Side-chain swaps in a nanobody against CMRF35-like molecule 8

The site on CMRF35-like molecule 8 (from Laurasiatheria) posed a mixed chemical problem. Its strands exposed tyrosine and methionine, while neighbouring loops interspersed tryptophan and proline with aspartates and lysines, so a binder had to accommodate greasy surfaces and both signs of charge. All structures and binding effects here were a computer model's estimates, not measurements.

Target: MTQQDRASWLPSALALLLLWAPGSWSLSGPRTVTGTVGGSLSVQCQYEEEFTGHVKYWYSDLHKKIVETTKSKREVRRGRVSIRDDPANLTFTVTLDSLTEEDDGTYMCGIDKWGPDPTFQVKVSVFP

Starting nanobody: QVQLQESGGGLVQAGGSLRLSCAASGRTFSILKMGWFRQAPGKEREFVAAVRLSSGSTYNADSVKGRFTISRDNAKNTVSLQMNSLKPEDTAVYYCAADALDFERGGAKYYWGQGTQVTVSS

Here is the predicted structure of the unmutated complex.
Amino acid sequence: MTQQDRASWLPSALALLLLWAPGSWSLSGPRTVTGTVGGSLSVQCQYEEEFTGHVKYWYSDLHKKIVETTKSKREVRRGRVSIRDDPANLTFTVTLDSLTEEDDGTYMCGIDKWGPDPTFQVKVSVFP
Amino acid sequence: QVQLQESGGGLVQAGGSLRLSCAASGRTFSILKMGWFRQAPGKEREFVAAVRLSSGSTYNADSVKGRFTISRDNAKNTVSLQMNSLKPEDTAVYYCAADALDFERGGAKYYWGQGTQVTVSS
């Protein structure tokens, strides 16, 4: 456990900001995704090769932990939400089916590791 | 916000045992991992042990392996550190830490307790 997550400070830090940037580029995806009520949407997050064996997850500020892979399962479904890890392409994909307006919100895709987790924040917007 | 409160520190003779506890409060649903760090006078803060709350997987630093055991209470967002076979070099302030998601700033962030003193006399 050697470094704290980057981007956790505000500005009075000029820190050559990018001293901690490595973690922020370990995981990427879409900043915003949109869908319509009754439809489906998918979020694909990309990761570095070092994380192929790690648990991937999808969390919400409101709903807490929603879904995560396990050591034995690369694809997991909980209700209307599924997560599928694809190590061959260094991606994992979260799919939310049968969207409702309550699905609108802020989420994170992330990877479970020792030390600060790589995460990427995704805003989900759902329209009627 | 996450708040962490340590307890259980104190003075103990070498070879003895001590159990530290840390309770988390606030936005505890966002906590991914909890653990312990320590800092002796004049030294940098060093990792001791941690546990992932989702899986229960644990990790100990080599310097304490076999002597210290971290455990969790899933119902209470509490972790404990059982410290056995204590040595004078284990003397330090022990800090509880939590790695938690921070949706307001984005990303994950460490939260720290205030620390509890452990003193091992020879």

Numbering ran sequentially along each chain rather than by an antibody scheme. Residues belong to the nanobody unless marked as the target's. Each mutant was built from and compared with the working design, the best up to that point.

1. F103P and Y110I replaced CDR3 rings that had lain, respectively, across target Y59, S60, D61 and T106 to M108, and against target P116. Predicted binding worsened. No reliable pose emerged, perhaps because smaller side chains could not cover what the flat rings had.

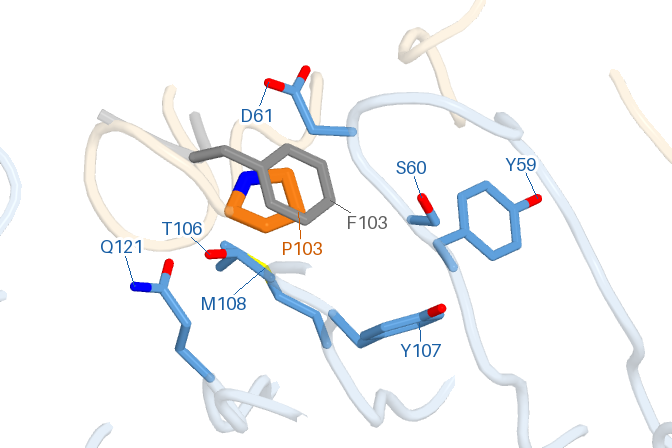
F103P overlaid on the earlier pose near target Y59, D61 and M108, with the old side chain gray, the new one orange and target residues blue. Each close-up shows one of several predicted models, with close polar atoms joined by dashes; the text counts only contacts that most of the models share.

2. L32S, R52I and S54Y came together. L32 in CDR1 had rested on target Y57, Y59 and D117; in CDR2, R52 had formed salt bridges with target D112 and D117, and S54 had grazed target K65, E68 and D112. The swaps undermined the modelled interaction. Placement became uncertain, plausibly through loss of both a hydrophobic contact and a complementary charge.

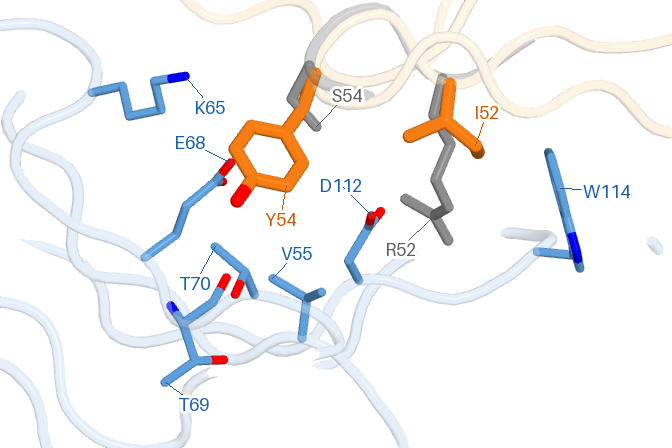
R52I and S54Y overlaid on the earlier pose near target K65, E68 and D112.

3. T58A altered a CDR2 residue that brushed target W114, and L101Y a CDR3 leucine seated on target Y59 and M108. Predicted affinity diminished. The model found no dependable arrangement; tyrosine may have fitted the leucine's space poorly, although T58A could have contributed.

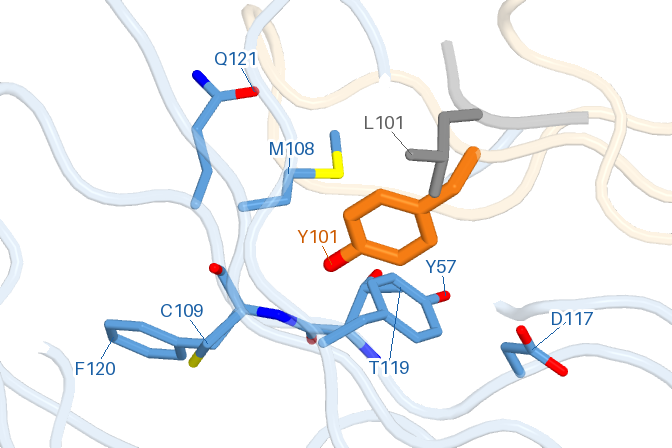
L101Y overlaid on the earlier pose near target Y57, M108 and T119.

4. L32K put a charge where leucine had met target Y57, Y59 and D117, while Y110F removed the hydroxyl from the ring on target P116. This mutant was expected to associate less readily than the working design. Its pose was unresolved. Proximity to target D117 may not have repaid the cost of partly burying a lysine.

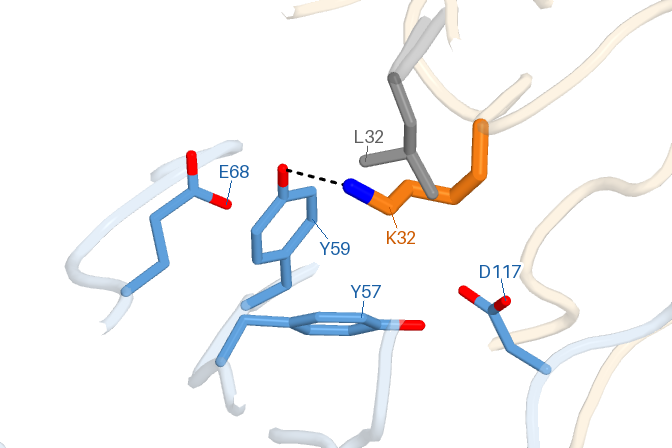
L32K with target Y57, Y59 and D117.

5. L32F enlarged the same leucine, and K109N changed a CDR3 residue without a persistent target contact. Together they weakened the predicted association. No convincing complex formed, hinting that hydrophobicity alone was insufficient at position 32 and that shape mattered too.

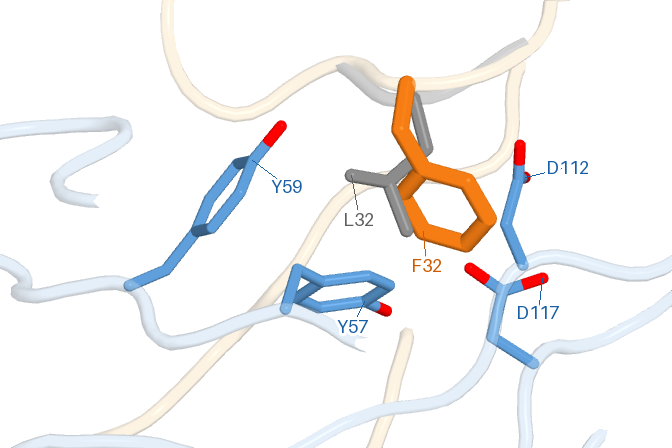
L32F overlaid on the earlier pose near target Y57, Y59 and D117.

6. V51Y enlarged a CDR2 residue at the fringe of target W114, and L101Q made the contact with target Y59 and M108 polar. Modelled binding worsened, with no settled pose. An amide probably suited that greasy patch poorly, or the bulky tyrosine may have disturbed CDR2.

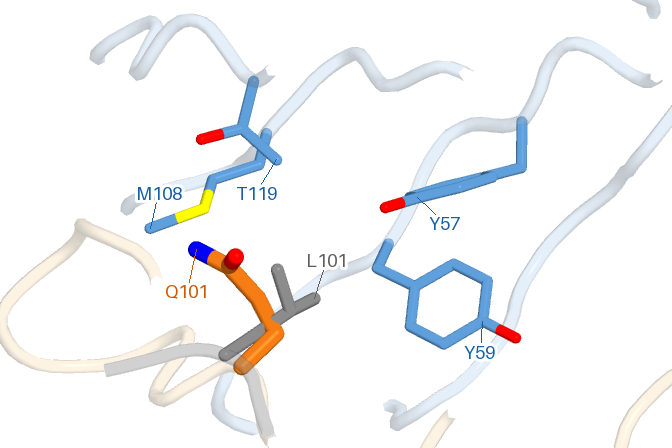
L101Q overlaid on the earlier pose near target Y59 and M108.

7. F29D, R52K and G107R spanned all three CDRs. F29 had leaned on target K64, R52 had paired with target D112 and D117 and hydrogen-bonded to the target K113 backbone, and G107 had skimmed target M108 and T119. The predicted interaction was reinforced, and this mutant became the working design. In a shifted pose, D29 stayed against target K64 and made a backbone hydrogen bond to target Y59. K52 kept only the D112 salt bridge but also lay on target W114, while R107 remained peripheral. Hydrogen bonds involving backbone atoms appeared from D99 to target D117 and from A108 to target T119. The new seating may explain the gain, which no single swap could claim.

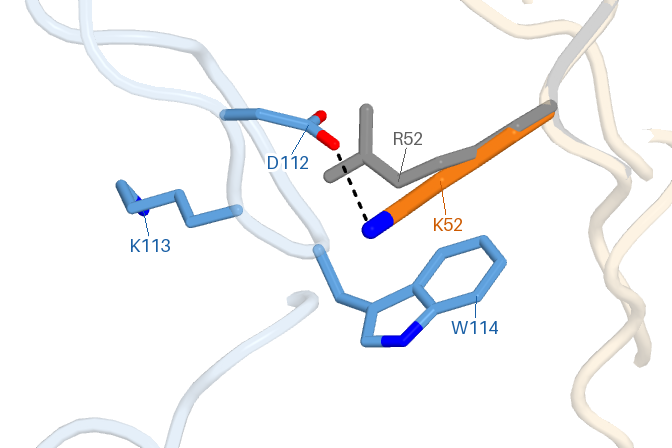
R52K with target D112, K113 and W114, the old binder overlaid on the new pose.

8. R27K modified CDR1's salt bridge to target D61, and L101D put an acid where leucine had met target Y59 and M108. Computed affinity fell sharply, and the pose was indeterminate. Since lysine preserved the charge at 27, the likelier cause was the cost of stripping water from a carboxylate on a hydrophobic patch.

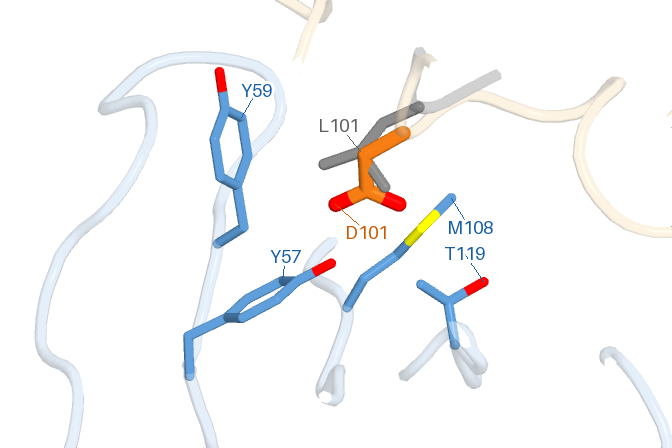
L101D overlaid on the earlier pose near target Y59 and M108.

9. Y59F removed a hydroxyl from the CDR2 ring on target W114, and R107Q neutralized a residue skirting target M108 and T119. The mutant was predicted to associate about as readily as the working design, which was retained. Contacts at both positions persisted, suggesting that neither the hydroxyl nor the charge mattered much.

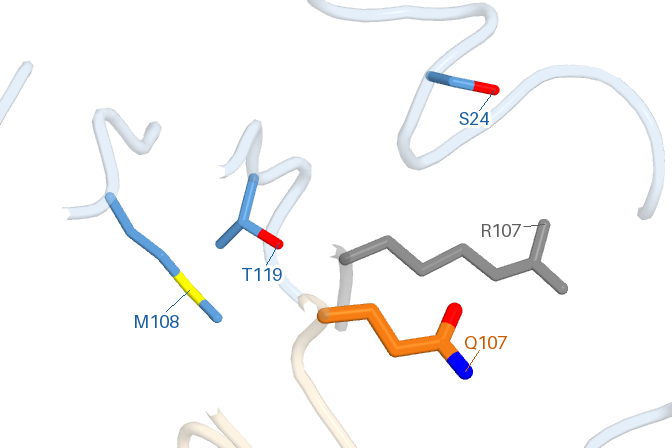
R107Q with target M108 and T119.

10. K33Y, K52D and F103G were combined. K33 in CDR1 had paired with target D117, touched target W114 and hydrogen-bonded to the backbone of target K113 and G115; K52 had paired with target D112, and F103 had covered the patch around target Y59 and M108. The predicted association weakened greatly, leaving no credible pose. Removing both lysines, adding an acid beside an acid and deleting a broad ring could each have been costly.

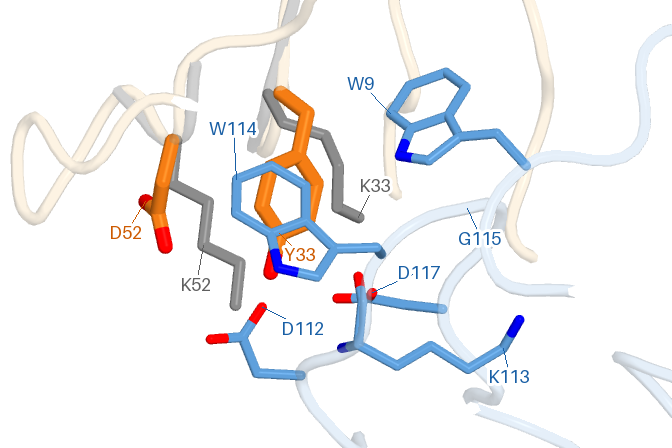
K33Y and K52D overlaid on the earlier pose near target D112, W114 and D117.

11. K33I removed the same lysine, while D99Q neutralized a CDR3 acid that touched target P116 and hydrogen-bonded to the target D117 backbone, close to that residue's like charge. Predicted binding worsened greatly, and the nanobody could not be placed with confidence. Any relief of repulsion was probably outweighed by losing the lysine's polar contacts.

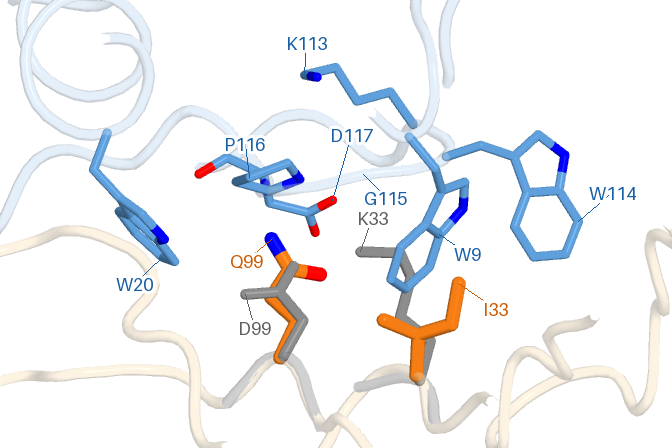
K33I and D99Q overlaid on the earlier pose near target G115, P116 and D117.

12. D99E lengthened that acid, and A108T enlarged a CDR3 residue whose backbone bonded to target T119. The modelled interaction was strongly reinforced, and both swaps were carried forward. E99 kept the aspartate's contacts, including the nearby like charge, whereas T108 lost the hydrogen bond and only grazed target P116, D117 and T119. The pose moved, bringing backbone hydrogen bonds from F103 to target Q121 and from G106 to target T119. The benefit may thus have come from reseating CDR3.

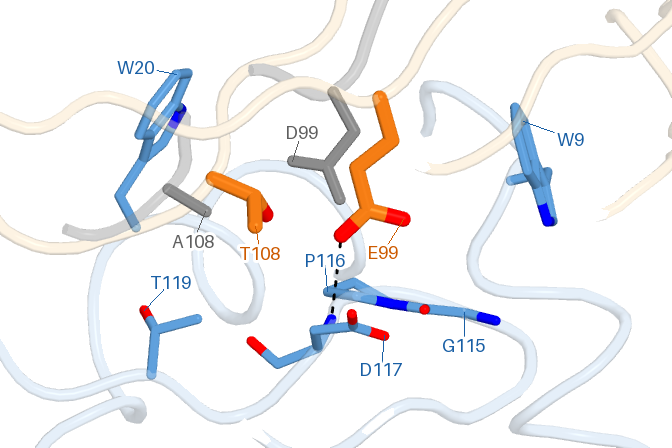
D99E and A108T with target P116, D117 and T119.

13. K33R changed the shape of the cation paired with target D117, and Y110D replaced the ring on target P116 with an acid. Predicted affinity diminished steeply, without a trustworthy pose. Arginine may have missed the lysine's hydrogen-bond geometry, or aspartate may have sacrificed packing while adding charge near an acidic loop.

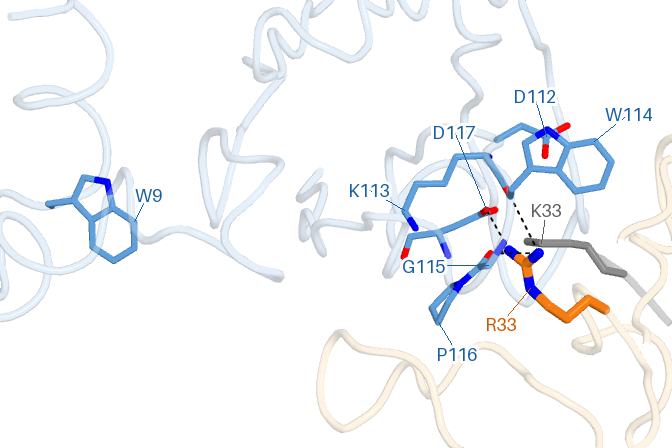
K33R with target K113, G115 and D117.

14. Y59M exchanged the ring on target W114 for a flexible chain, and E104R reversed a CDR3 charge at the edge of target Q121. The mutant was expected to associate more readily and became the working design. M59 still lay on target W114 and R104 remained marginal, so the contacts did not explain the gain.

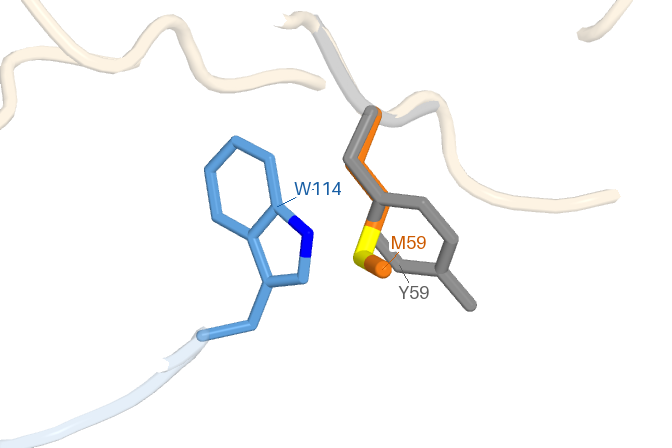
Y59M with target W114, the old binder overlaid on the new pose.

15. R27Q, E99Y and T108I changed, respectively, the salt-bridge partner of target D61, the acid beside target P116 and D117, and a residue lightly touching target P116, D117 and T119. They greatly weakened the computed association. Q27 lost steady contact, Y99 retained the hydrogen bond to the target D117 backbone, and I108 stayed peripheral. As the pose shifted, L32 left target Y57 and D117, and K33 stopped packing against target W114. A loosened CDR1 probably outweighed the removal of like-charge repulsion.

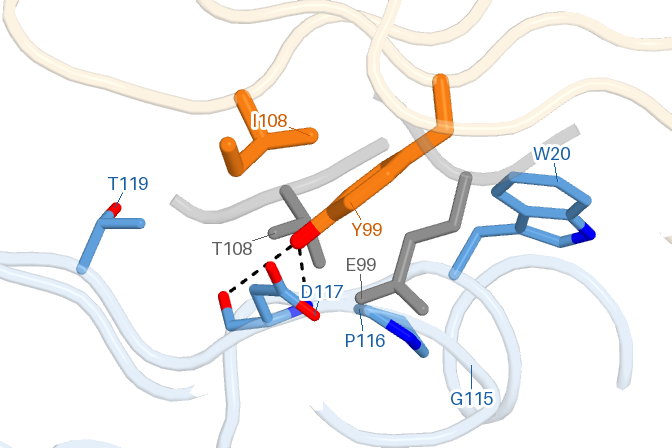
E99Y and T108I with target P116, D117 and T119.

16. L32W enlarged the leucine on target Y57, Y59 and D117, and F103Y added a hydroxyl to the ring spanning target Y59 to D61 and T106 to M108. Predicted binding worsened considerably. No pose was well supported, possibly because one or both sites lacked room for the extra atoms.

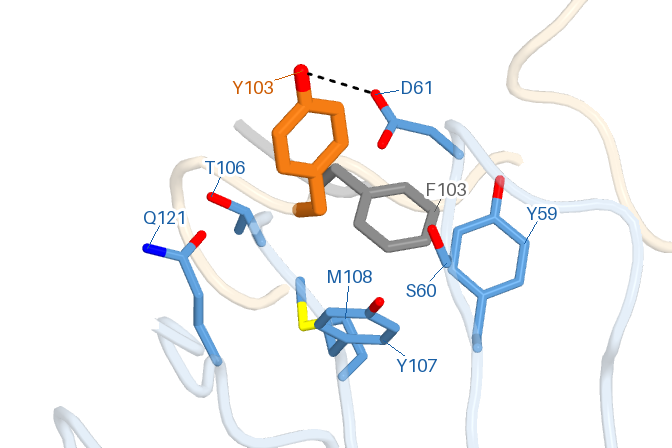
F103Y with target Y59, D61, T106 and M108.

17. D29P replaced an acid that by then formed a salt bridge with target K64, and L32V shortened the leucine on target Y57, Y59 and D117. The modelled interaction was severely undermined. P29 touched target K64 without the charge pairing, V32 reached only target Y59, and in the altered pose K52 lost its salt bridge to target D112. Both swaps plausibly slackened the hold of CDR1.

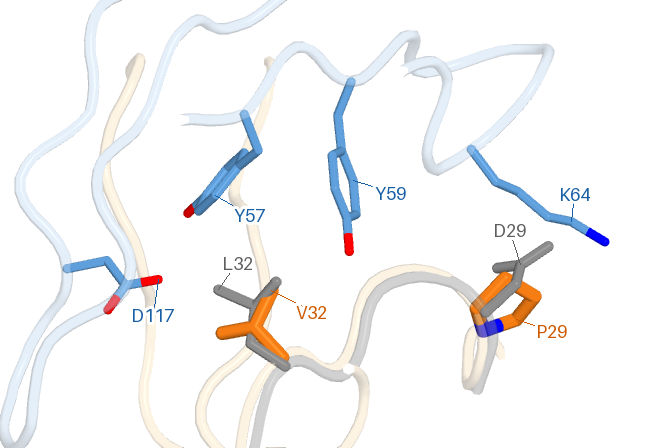
L32V and D29P with target Y57, Y59, K64 and D117.

Mutant 14 was the overall best, carrying F29D, R52K, Y59M, D99E, E104R, G107R and A108T. It was predicted to bind far better than the starting nanobody, with moderate confidence in its interface.

Final nanobody: QVQLQESGGGLVQAGGSLRLSCAASGRTDSILKMGWFRQAPGKEREFVAAVKLSSGSTMNADSVKGRFTISRDNAKNTVSLQMNSLKPEDTAVYYCAAEALDFRRGRTKYYWGQGTQVTVSS

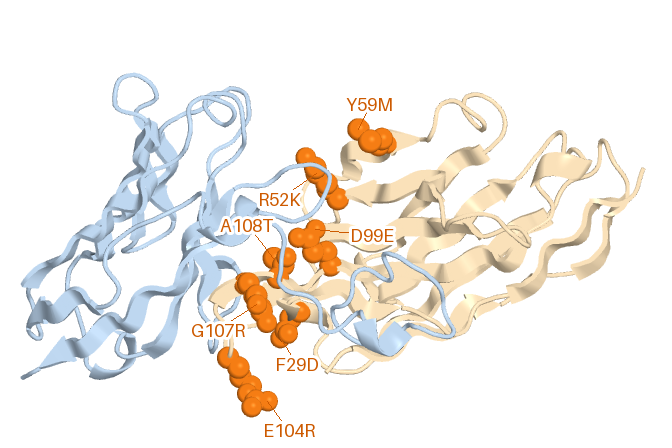
The whole final complex, with the target pale blue, the binder pale orange and side chains differing from the start as orange spheres.

Because swaps always came in groups, preferences at individual positions remained inferences. On the target's strands, the predictions favored leucines at nanobody positions 32 and 101 and phenylalanine at 103, covering target Y57, Y59 and M108. Along the target's D112 to D117 loop, they favored lysines at 33 and 52 facing the aspartates, a hydrophobic residue such as methionine at 59 on target W114, and tyrosine at 110 on target P116. R27 and D29 complemented target D61 and K64, and S54 hydrogen-bonded to target K65 and E68. Glutamate at 99 with threonine at 108 gave the largest predicted gain despite a nearby like charge, apparently by helping the CDR3 backbone meet target T119. The changes to avoid, by these predictions, were resizing the side chains at 32, 101 or 103 or making them polar, replacing K33 or Y110, and removing the charges at 27, 29 or 52.